# Minibinder variants against a bacterial thioesterase domain-containing protein

The target was a bacterial thioesterase domain-containing protein, with this sequence: MAEFRFSIPLETRYGDLDPQWHLNNARFLTFFEHARMAYLVHLGLWDGKDFFKLGLIVADVHVSYLAPVEIFHKCRVDLRVARLGNKSMTFEYRLVDEDDGTLYATAETVMVSYDYYTRKSIPIPAEWREKIKAFEGLSD

The starting design was a 65-residue minibinder: SNVEEKTVRFPGPFNPERISRIVAEVAAELRARLDGPTRLEVTFRQLHDGEDSPFEITVRVERVN

Predicted structure:
Amino acid sequence: MAEFRFSIPLETRYGDLDPQWHLNNARFLTFFEHARMAYLVHLGLWDGKDFFKLGLIVADVHVSYLAPVEIFHKCRVDLRVARLGNKSMTFEYRLVDEDDGTLYATAETVMVSYDYYTRKSIPIPAEWREKIKAFEGLSD
Amino acid sequence: SNVEEKTVRFPGPFNPERISRIVAEVAAELRARLDGPTRLEVTFRQLHDGEDSPFEITVRVERVN
Repeated sequence: MAEFRFSIPLETRYGDLDPQWHLNNARFLTFFEHARMAYLVHLGLWDGKDFFKLGLIVADVHVSYLAPVEIFHKCRVDLRVARLGNKSMTFEYRLVDEDDGTLYATAETVMVSYDYYTRKSIPIPAEWREKIKAFEGLSD
Repeated sequence: SNVEEKTVRFPGPFNPERISRIVAEVAAELRARLDGPTRLEVTFRQLHDGEDSPFEITVRVERVN
């Protein structure tokens, strides 16, 4: 059973809400992207500045929108790397209400390690693989 | 019908804000065809390798019982 060891806080603002309860899928993808970036900075894998050194592109995304987010609620994004392939890594996310524990959304993104200078997918760099495995408790 | 689904193409590169607007529009269209509360599922699939790949976006709206 996997557990989430990394989270970032997220506060909804009035402009984040869609009148149709969709806070919204417009914002969830951005929130998940931000959380992924923060995760990589936390592990020392990205300097927070040079996007070409970030080295990931999106291959697949799946999002389940489970409940509407209430205005002004404090939320968090939990995320982890659930699987490492040769060139890909699978991030799993959940958006959770910090006050009452309501699960608002879950997501999965398949990210591919990518060299922007050569414009090619590459195997996950050894440093990335080692640090992610250590942090997440993954084995081969 | 309890489920409505539509697949559209987004002409890359991946852009959360633009994709999210497309998803919202498609979801609203599909939801109008259903009665009652609904759940939304969205998938995006890269159509070829590379940073500029177009994406196939599938929006699925399902009634909740």

Every structure and every change in binding described here was computed, and none was measured.

1. Our first mutation, D49→G, was worth a look because it impaired predicted binding to the target. D49 sat in a binder loop and had no consistent partner on the target, yet with glycine there the binder could no longer be placed reliably. Glycine makes a backbone more flexible, which may have mattered in this version of the loop, but the contacts did not explain the result. The starting sequence remained the working design.

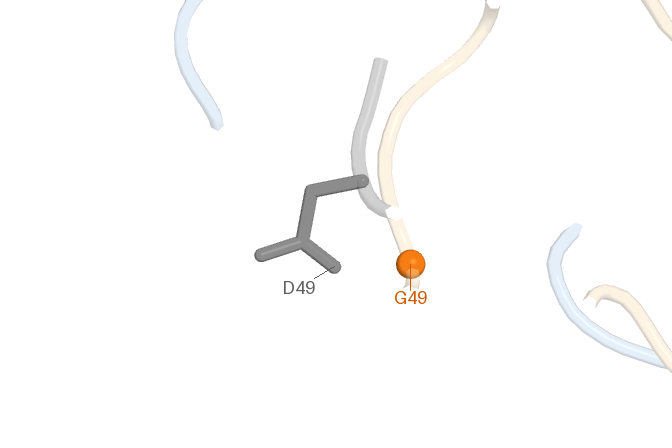
D49→G is shown with the old side chain in gray and the new in orange; target residues, blue in close-ups, were too distant to be drawn here. Throughout, dashed lines are the polar contacts of just the one model drawn; the discussion ignores those that don't recur across predictions.

2. In the next round, the R31→S variant was predicted to be a worse binder than the working design. R31, on the binder's helix, only grazed target Q20 and W21, but the serine version had no dependable binding mode. Serine has neither the reach nor the charge of arginine, and perhaps one of those mattered, though so faint a contact was thin evidence. R31 stayed.

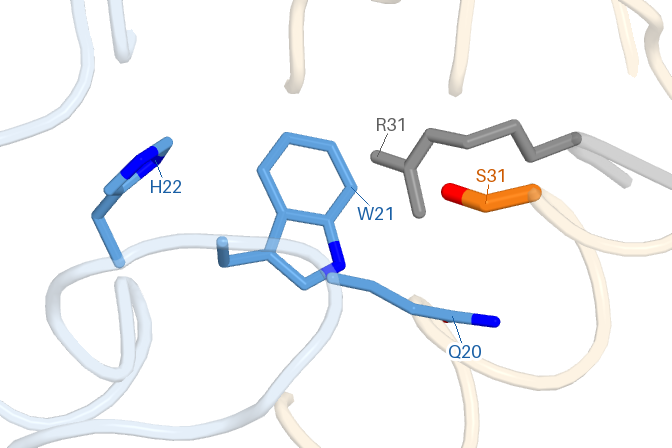
R31→S is shown with target Q20, W21 and H22.

3. When V42→Y was set against the working design, the predicted advantage went to the variant. V42, on the binder's second strand, had paired with target V63 through backbone hydrogen bonding and rested against target Y65. Tyrosine kept both interactions and also packed against V63. Nearby, binder F44 gained contact with target D60 and lost target L29, while target V58 now met binder Q46 in place of F55. The larger aromatic side chain plausibly covered more of the hydrophobic surface beside the paired strands. Y42 was carried forward.

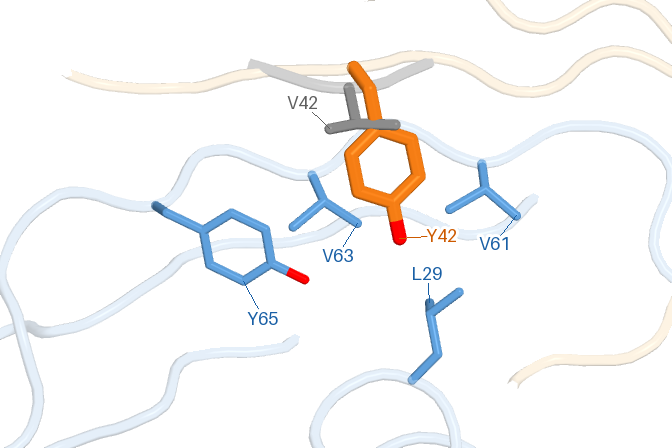
V42→Y is shown with target L29, V61, V63 and Y65.

4. Against the target, the form carrying R31→L and Y42→V was predicted to perform far worse than the working design. Binder R31 had by now been hydrogen bonding to target H22, and Y42 had been lying against target V63 and Y65. With both replaced, no convincing complex emerged. Notice that this variant was simply the starting design with leucine at position 31. Since the start did dock with V42, losing the arginine probably added to the cost of losing the tyrosine. Neither mutation was kept.

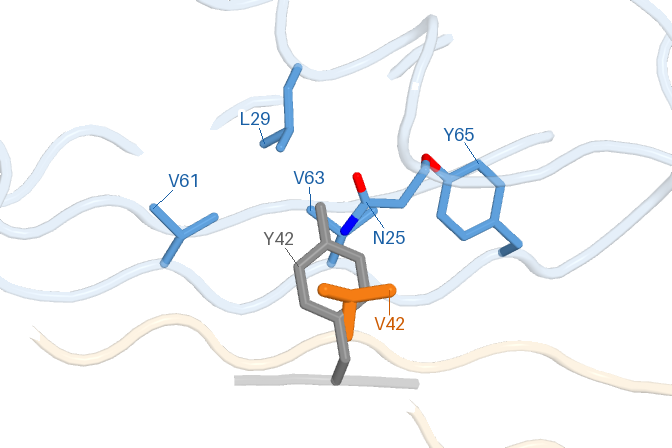
Y42→V is shown with target N25, L29, V61, V63 and Y65.

5. The R45→Y variant's predicted affinity sank far below that of the working design. R45 lay on the binder's pairing strand and only brushed target A59 and D60, and with tyrosine the binder's placement became uncertain. One reading is that a positive charge near the acidic D60 helped even without a steady salt bridge, but the contacts alone did not account for so large a drop. The arginine was retained.

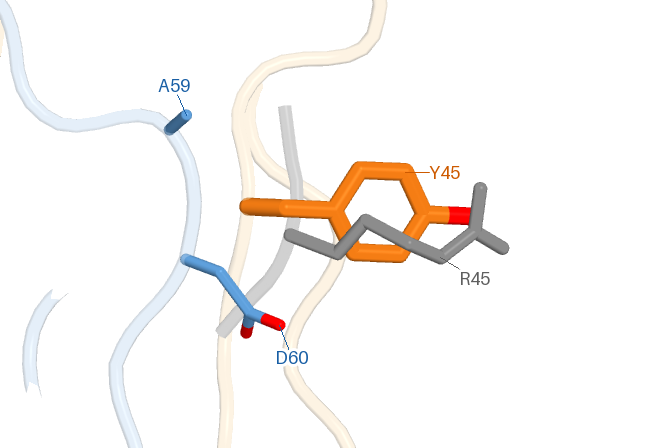
R45→Y is shown with target A59 and D60.

6. F14→I deserved a look because it severely impaired modelled binding. F14 reached from a binder loop to lie against V58 on a target strand, whereas the isoleucine variant found no reliable position on the target. Isoleucine is hydrophobic too, but it is shorter and branches close to the backbone. This suggested that a greasy side chain was not enough here and that shape mattered. The working design kept F14.

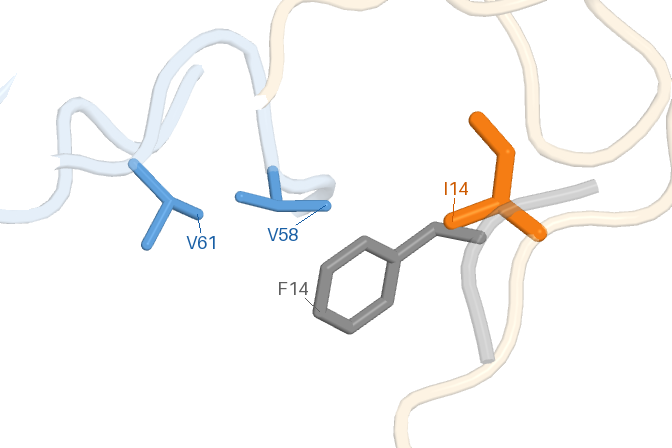
F14→I is shown with target V58 and V61.

7. The variant combining P16→H and Q46→F was, by prediction, a far worse binder than the working design. P16, on the binder's helix, had nestled against L29, T30 and E33 of a target helix. Binder Q46 had touched target V58 and A59 and paired with the backbone of A59. The double mutant gave no trustworthy arrangement of the two chains. Either new ring could have crowded a close-fitting patch, but the mutations arrived together and their effects could not be separated. Both were dropped.

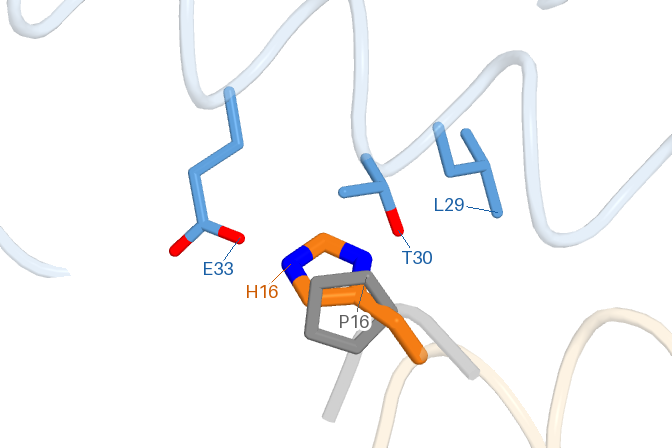
P16→H is shown with target L29, T30 and E33.

8. In the comparison of L40→K with the working design, the computed advantage went to the working design, by a wide margin. L40, on the binder's pairing strand, had hydrogen bonded backbone to backbone with target Y65 and packed against that residue. With lysine, the docking was no longer credible. Lysine can make the same backbone bonds, so the likelier trouble was its side chain, which brought a charge to a hydrophobic contact. L40 stayed in place.

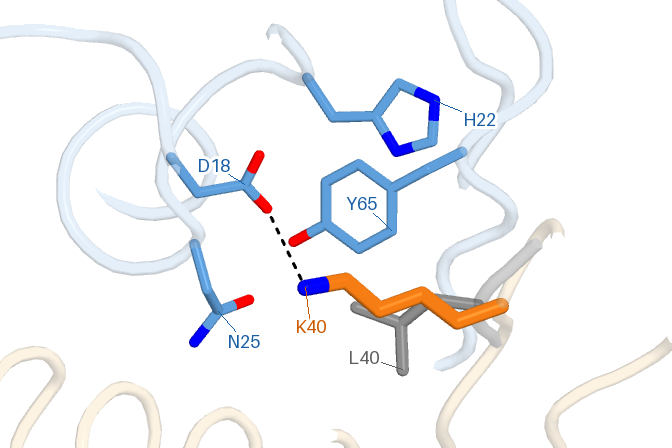
L40→K is shown with target D18, H22, N25 and Y65.

9. Against the target, the D49→E form was predicted to perform on a par with the working design. Where aspartate in this binder loop had made no lasting contact, the longer glutamate reached target S121, touching it and forming hydrogen bonds that included its backbone. Why did that bring no gain? Possibly an exposed polar contact was worth little more than the bonds to water that it replaced. The mutation was not carried forward.

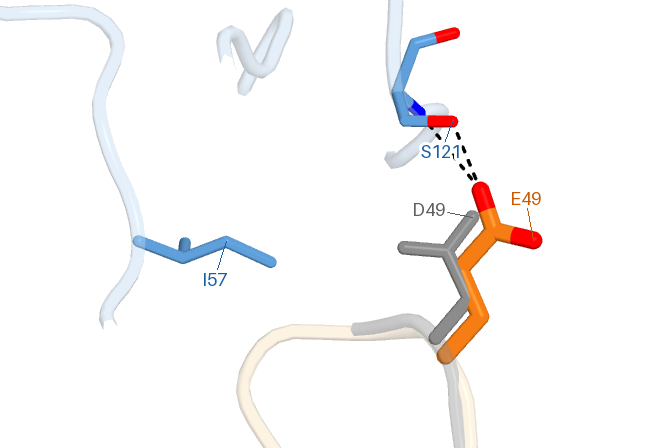
D49→E is shown with target I57 and S121.

10. The S20→L variant's expected affinity fell far below that of the working design. S20, on the binder's helix, had sat against A26 in a target loop, just ahead of a target helix. Leucine left the binder without a well-defined place on the target. Its side chain is bulky and cannot hydrogen bond, so it may have been a poor match for the polar backbone groups in that stretch. Serine remained in the working design.

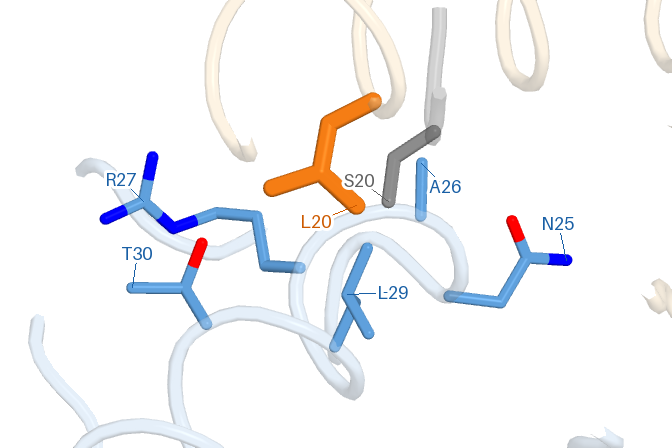
S20→L is shown with target N25, A26, R27, L29 and T30.

11. T38→K was worth examining because it left predicted binding about where it was. Position 38 lay on the binder's second strand, short of the stretch that paired with the target, and neither threonine nor lysine made a persistent contact. Elsewhere, binder Q46 lost its packing against target V58, at no evident cost. Lysine was presumably tolerated here, unlike at position 40, because it stayed outside the interface. The working design kept T38.

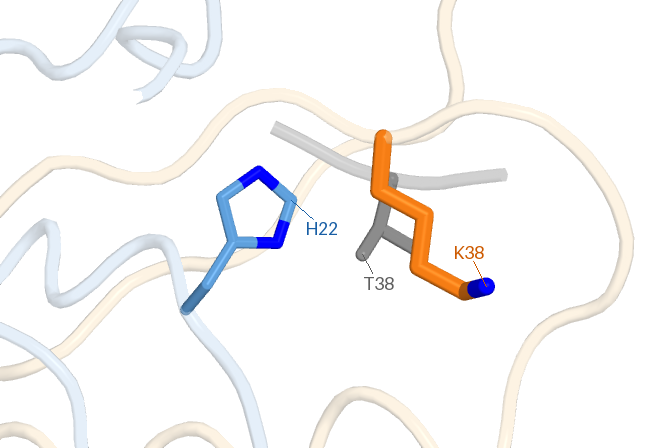
T38→K is shown with target H22.

12. The F14→W variant was modelled as a worse binder than the working design. Tryptophan still leaned on target V58, as phenylalanine had, but in another binder loop E51 lost contact with target Y116. The larger ring may have shifted the way the binder sat. It did preserve a defined complex, which isoleucine had not, but phenylalanine remained the preferred residue and was kept.

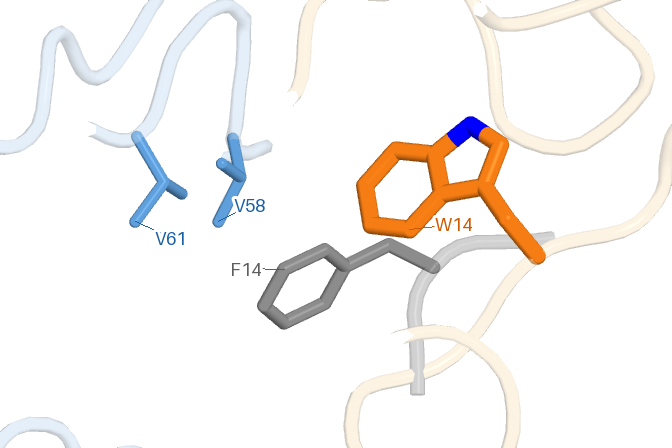
F14→W is shown with target V58 and V61.

13. With F14→D matched against the working design, predicted binding favored the working design. The short, charged aspartate gave up the contact with target V58 and found no steady replacement, which plausibly explained the loss. Yet the penalty was smaller than with isoleucine, so hydrophobicity alone could not rank the residues at this position. The shape of the binder loop may also have counted, though the contacts did not settle that. F14 stayed again.

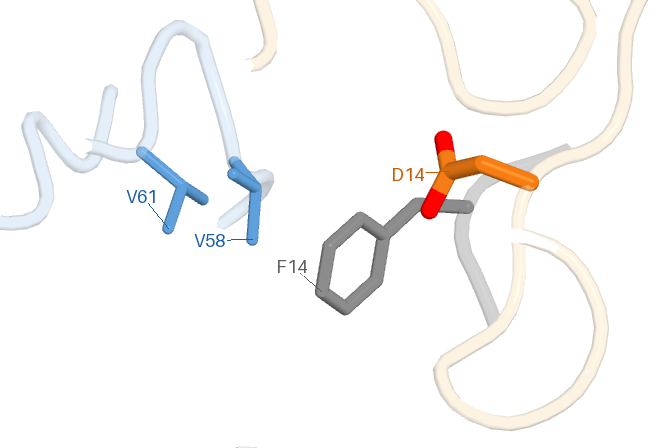
F14→D is shown with target V58 and V61.

14. Against the target, the S20→E form was predicted to perform better than the working design. Serine had touched only target A26. Glutamate kept that contact, extended along target R27 and L29, and hydrogen bonded to the backbone of target F28 and L29, while binder Q46 slipped off target V58. F28 and L29 began a target helix, and the first turn of a helix has free backbone NH groups that welcome a carboxylate. Glutamate probably capped that turn, which would also explain why leucine, with bulk but no acceptor, had fared so differently. E20 joined the working design.

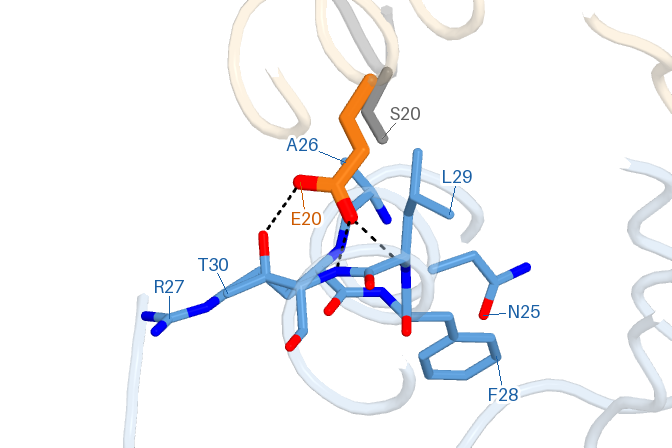
S20→E is shown with target N25, A26, R27, F28, L29 and T30.

15. For the variant with F14→L and G50→L, computed affinity dropped far below that of the working design. Binder F14 had been resting on target L29 and V58, and G50, in another binder loop, had just skimmed target I57 and Y114. With leucine at both positions, no reliable complex was obtained. The earlier rounds made the loss of F14 a reasonable suspect, but replacing a loop glycine can also strain a turn, and this round could not distinguish the two. Neither mutation was kept.

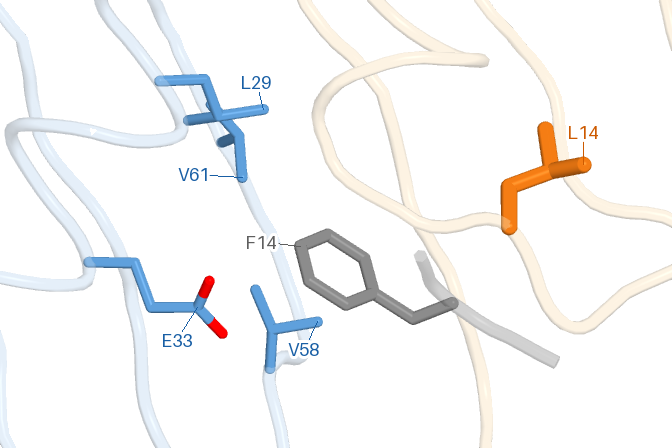
F14→L is shown with target L29, E33, V58 and V61.

16. E51→P merited a look because it improved predicted binding. From its binder loop, E51 had lain against target Y114 and Y116. Proline held on to both tyrosines and added target I57. Its compact, nonpolar ring sits well on aromatic surfaces, so it probably suited this patch better than a charged side chain, and it may have stiffened the loop too. P51 was carried forward.

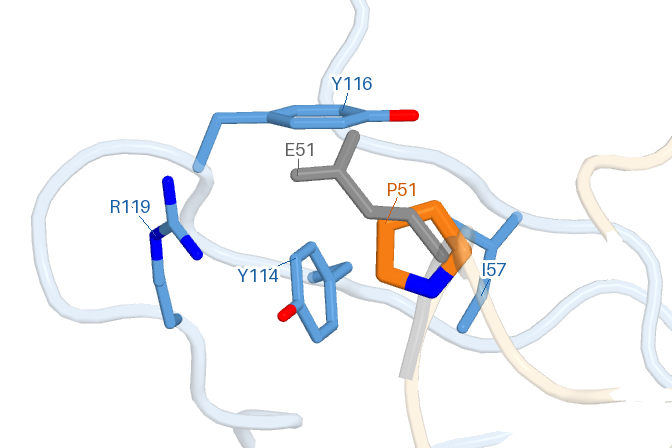
E51→P is shown with target I57, Y114, Y116 and R119.

17. The variant combining Q46→N and D49→G was predicted to be a better binder than the working design. On the binder's pairing strand, asparagine preserved glutamine's hydrogen bonding to the backbone of target V58 and its pairing with target A59, while the packing moved from V58 to A59. G49 lightly touched target I57 and Y114, where aspartate had had no regular partner. Elsewhere, binder P16 picked up target E33, and binder D52 formed a salt bridge with target R119. Recall that D49→G alone had been unfavorable in the first round. Glycine may have behaved differently beside P51, or N46 may have outweighed its cost, so neither mutation could take the credit alone. Both were kept.

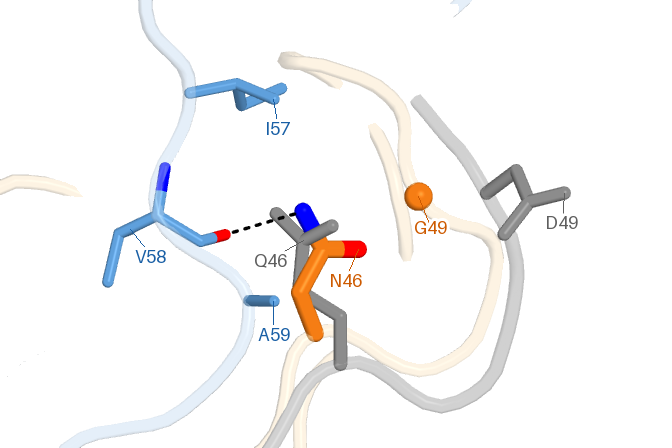
Q46→N and D49→G are shown with target I57, V58 and A59.

That variant was the best design of the series, with predicted binding far better than at the start. It carried S20→E, V42→Y, Q46→N, D49→G and E51→P, and its interface was modelled with confidence.

Here is its sequence: SNVEEKTVRFPGPFNPERIERIVAEVAAELRARLDGPTRLEYTFRNLHGGPDSPFEITVRVERVN

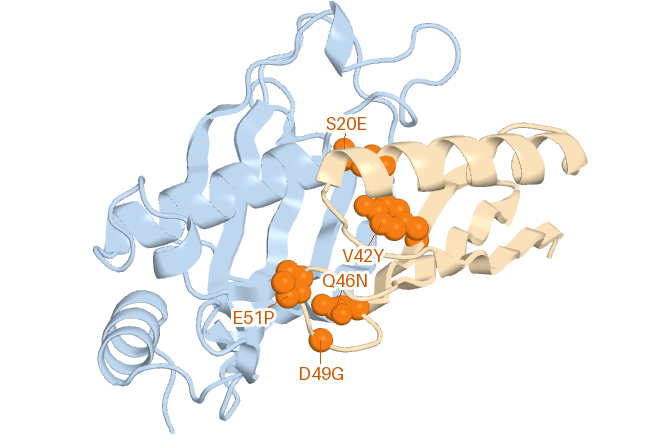
The whole final complex is shown with the target in pale blue, the binder in pale orange and the side chains that differ from the start as orange spheres.

So what did this target want from a binder? The predictions favored a strand whose positions 40, 42, 44 and 46 paired with the backbones of target Y65, V63, V61 and A59. Along it, they preferred hydrophobic leucine to lysine at 40 and aromatic tyrosine to valine at 42. Binder F44 covered target V58 and V61 but was never varied, and the small polar N46 was tested only alongside G49.

Around that strand, the predictions favored phenylalanine at binder position 14 against target V58, a carboxylate at 20 facing the start of the target helix, and proline at 51 against target I57, Y114 and Y116. The best design also held a compact P16 against the target helix and an acidic D52 beside target R119, though neither was tested alone.

The predictions argued against charge at binder position 40, nonpolar bulk at 20 and every replacement tried for F14, as well as the combination of larger rings at 16 and 46. They also favored keeping binder R31 and R45, whose modest contacts gave little warning of the predicted cost of replacing them.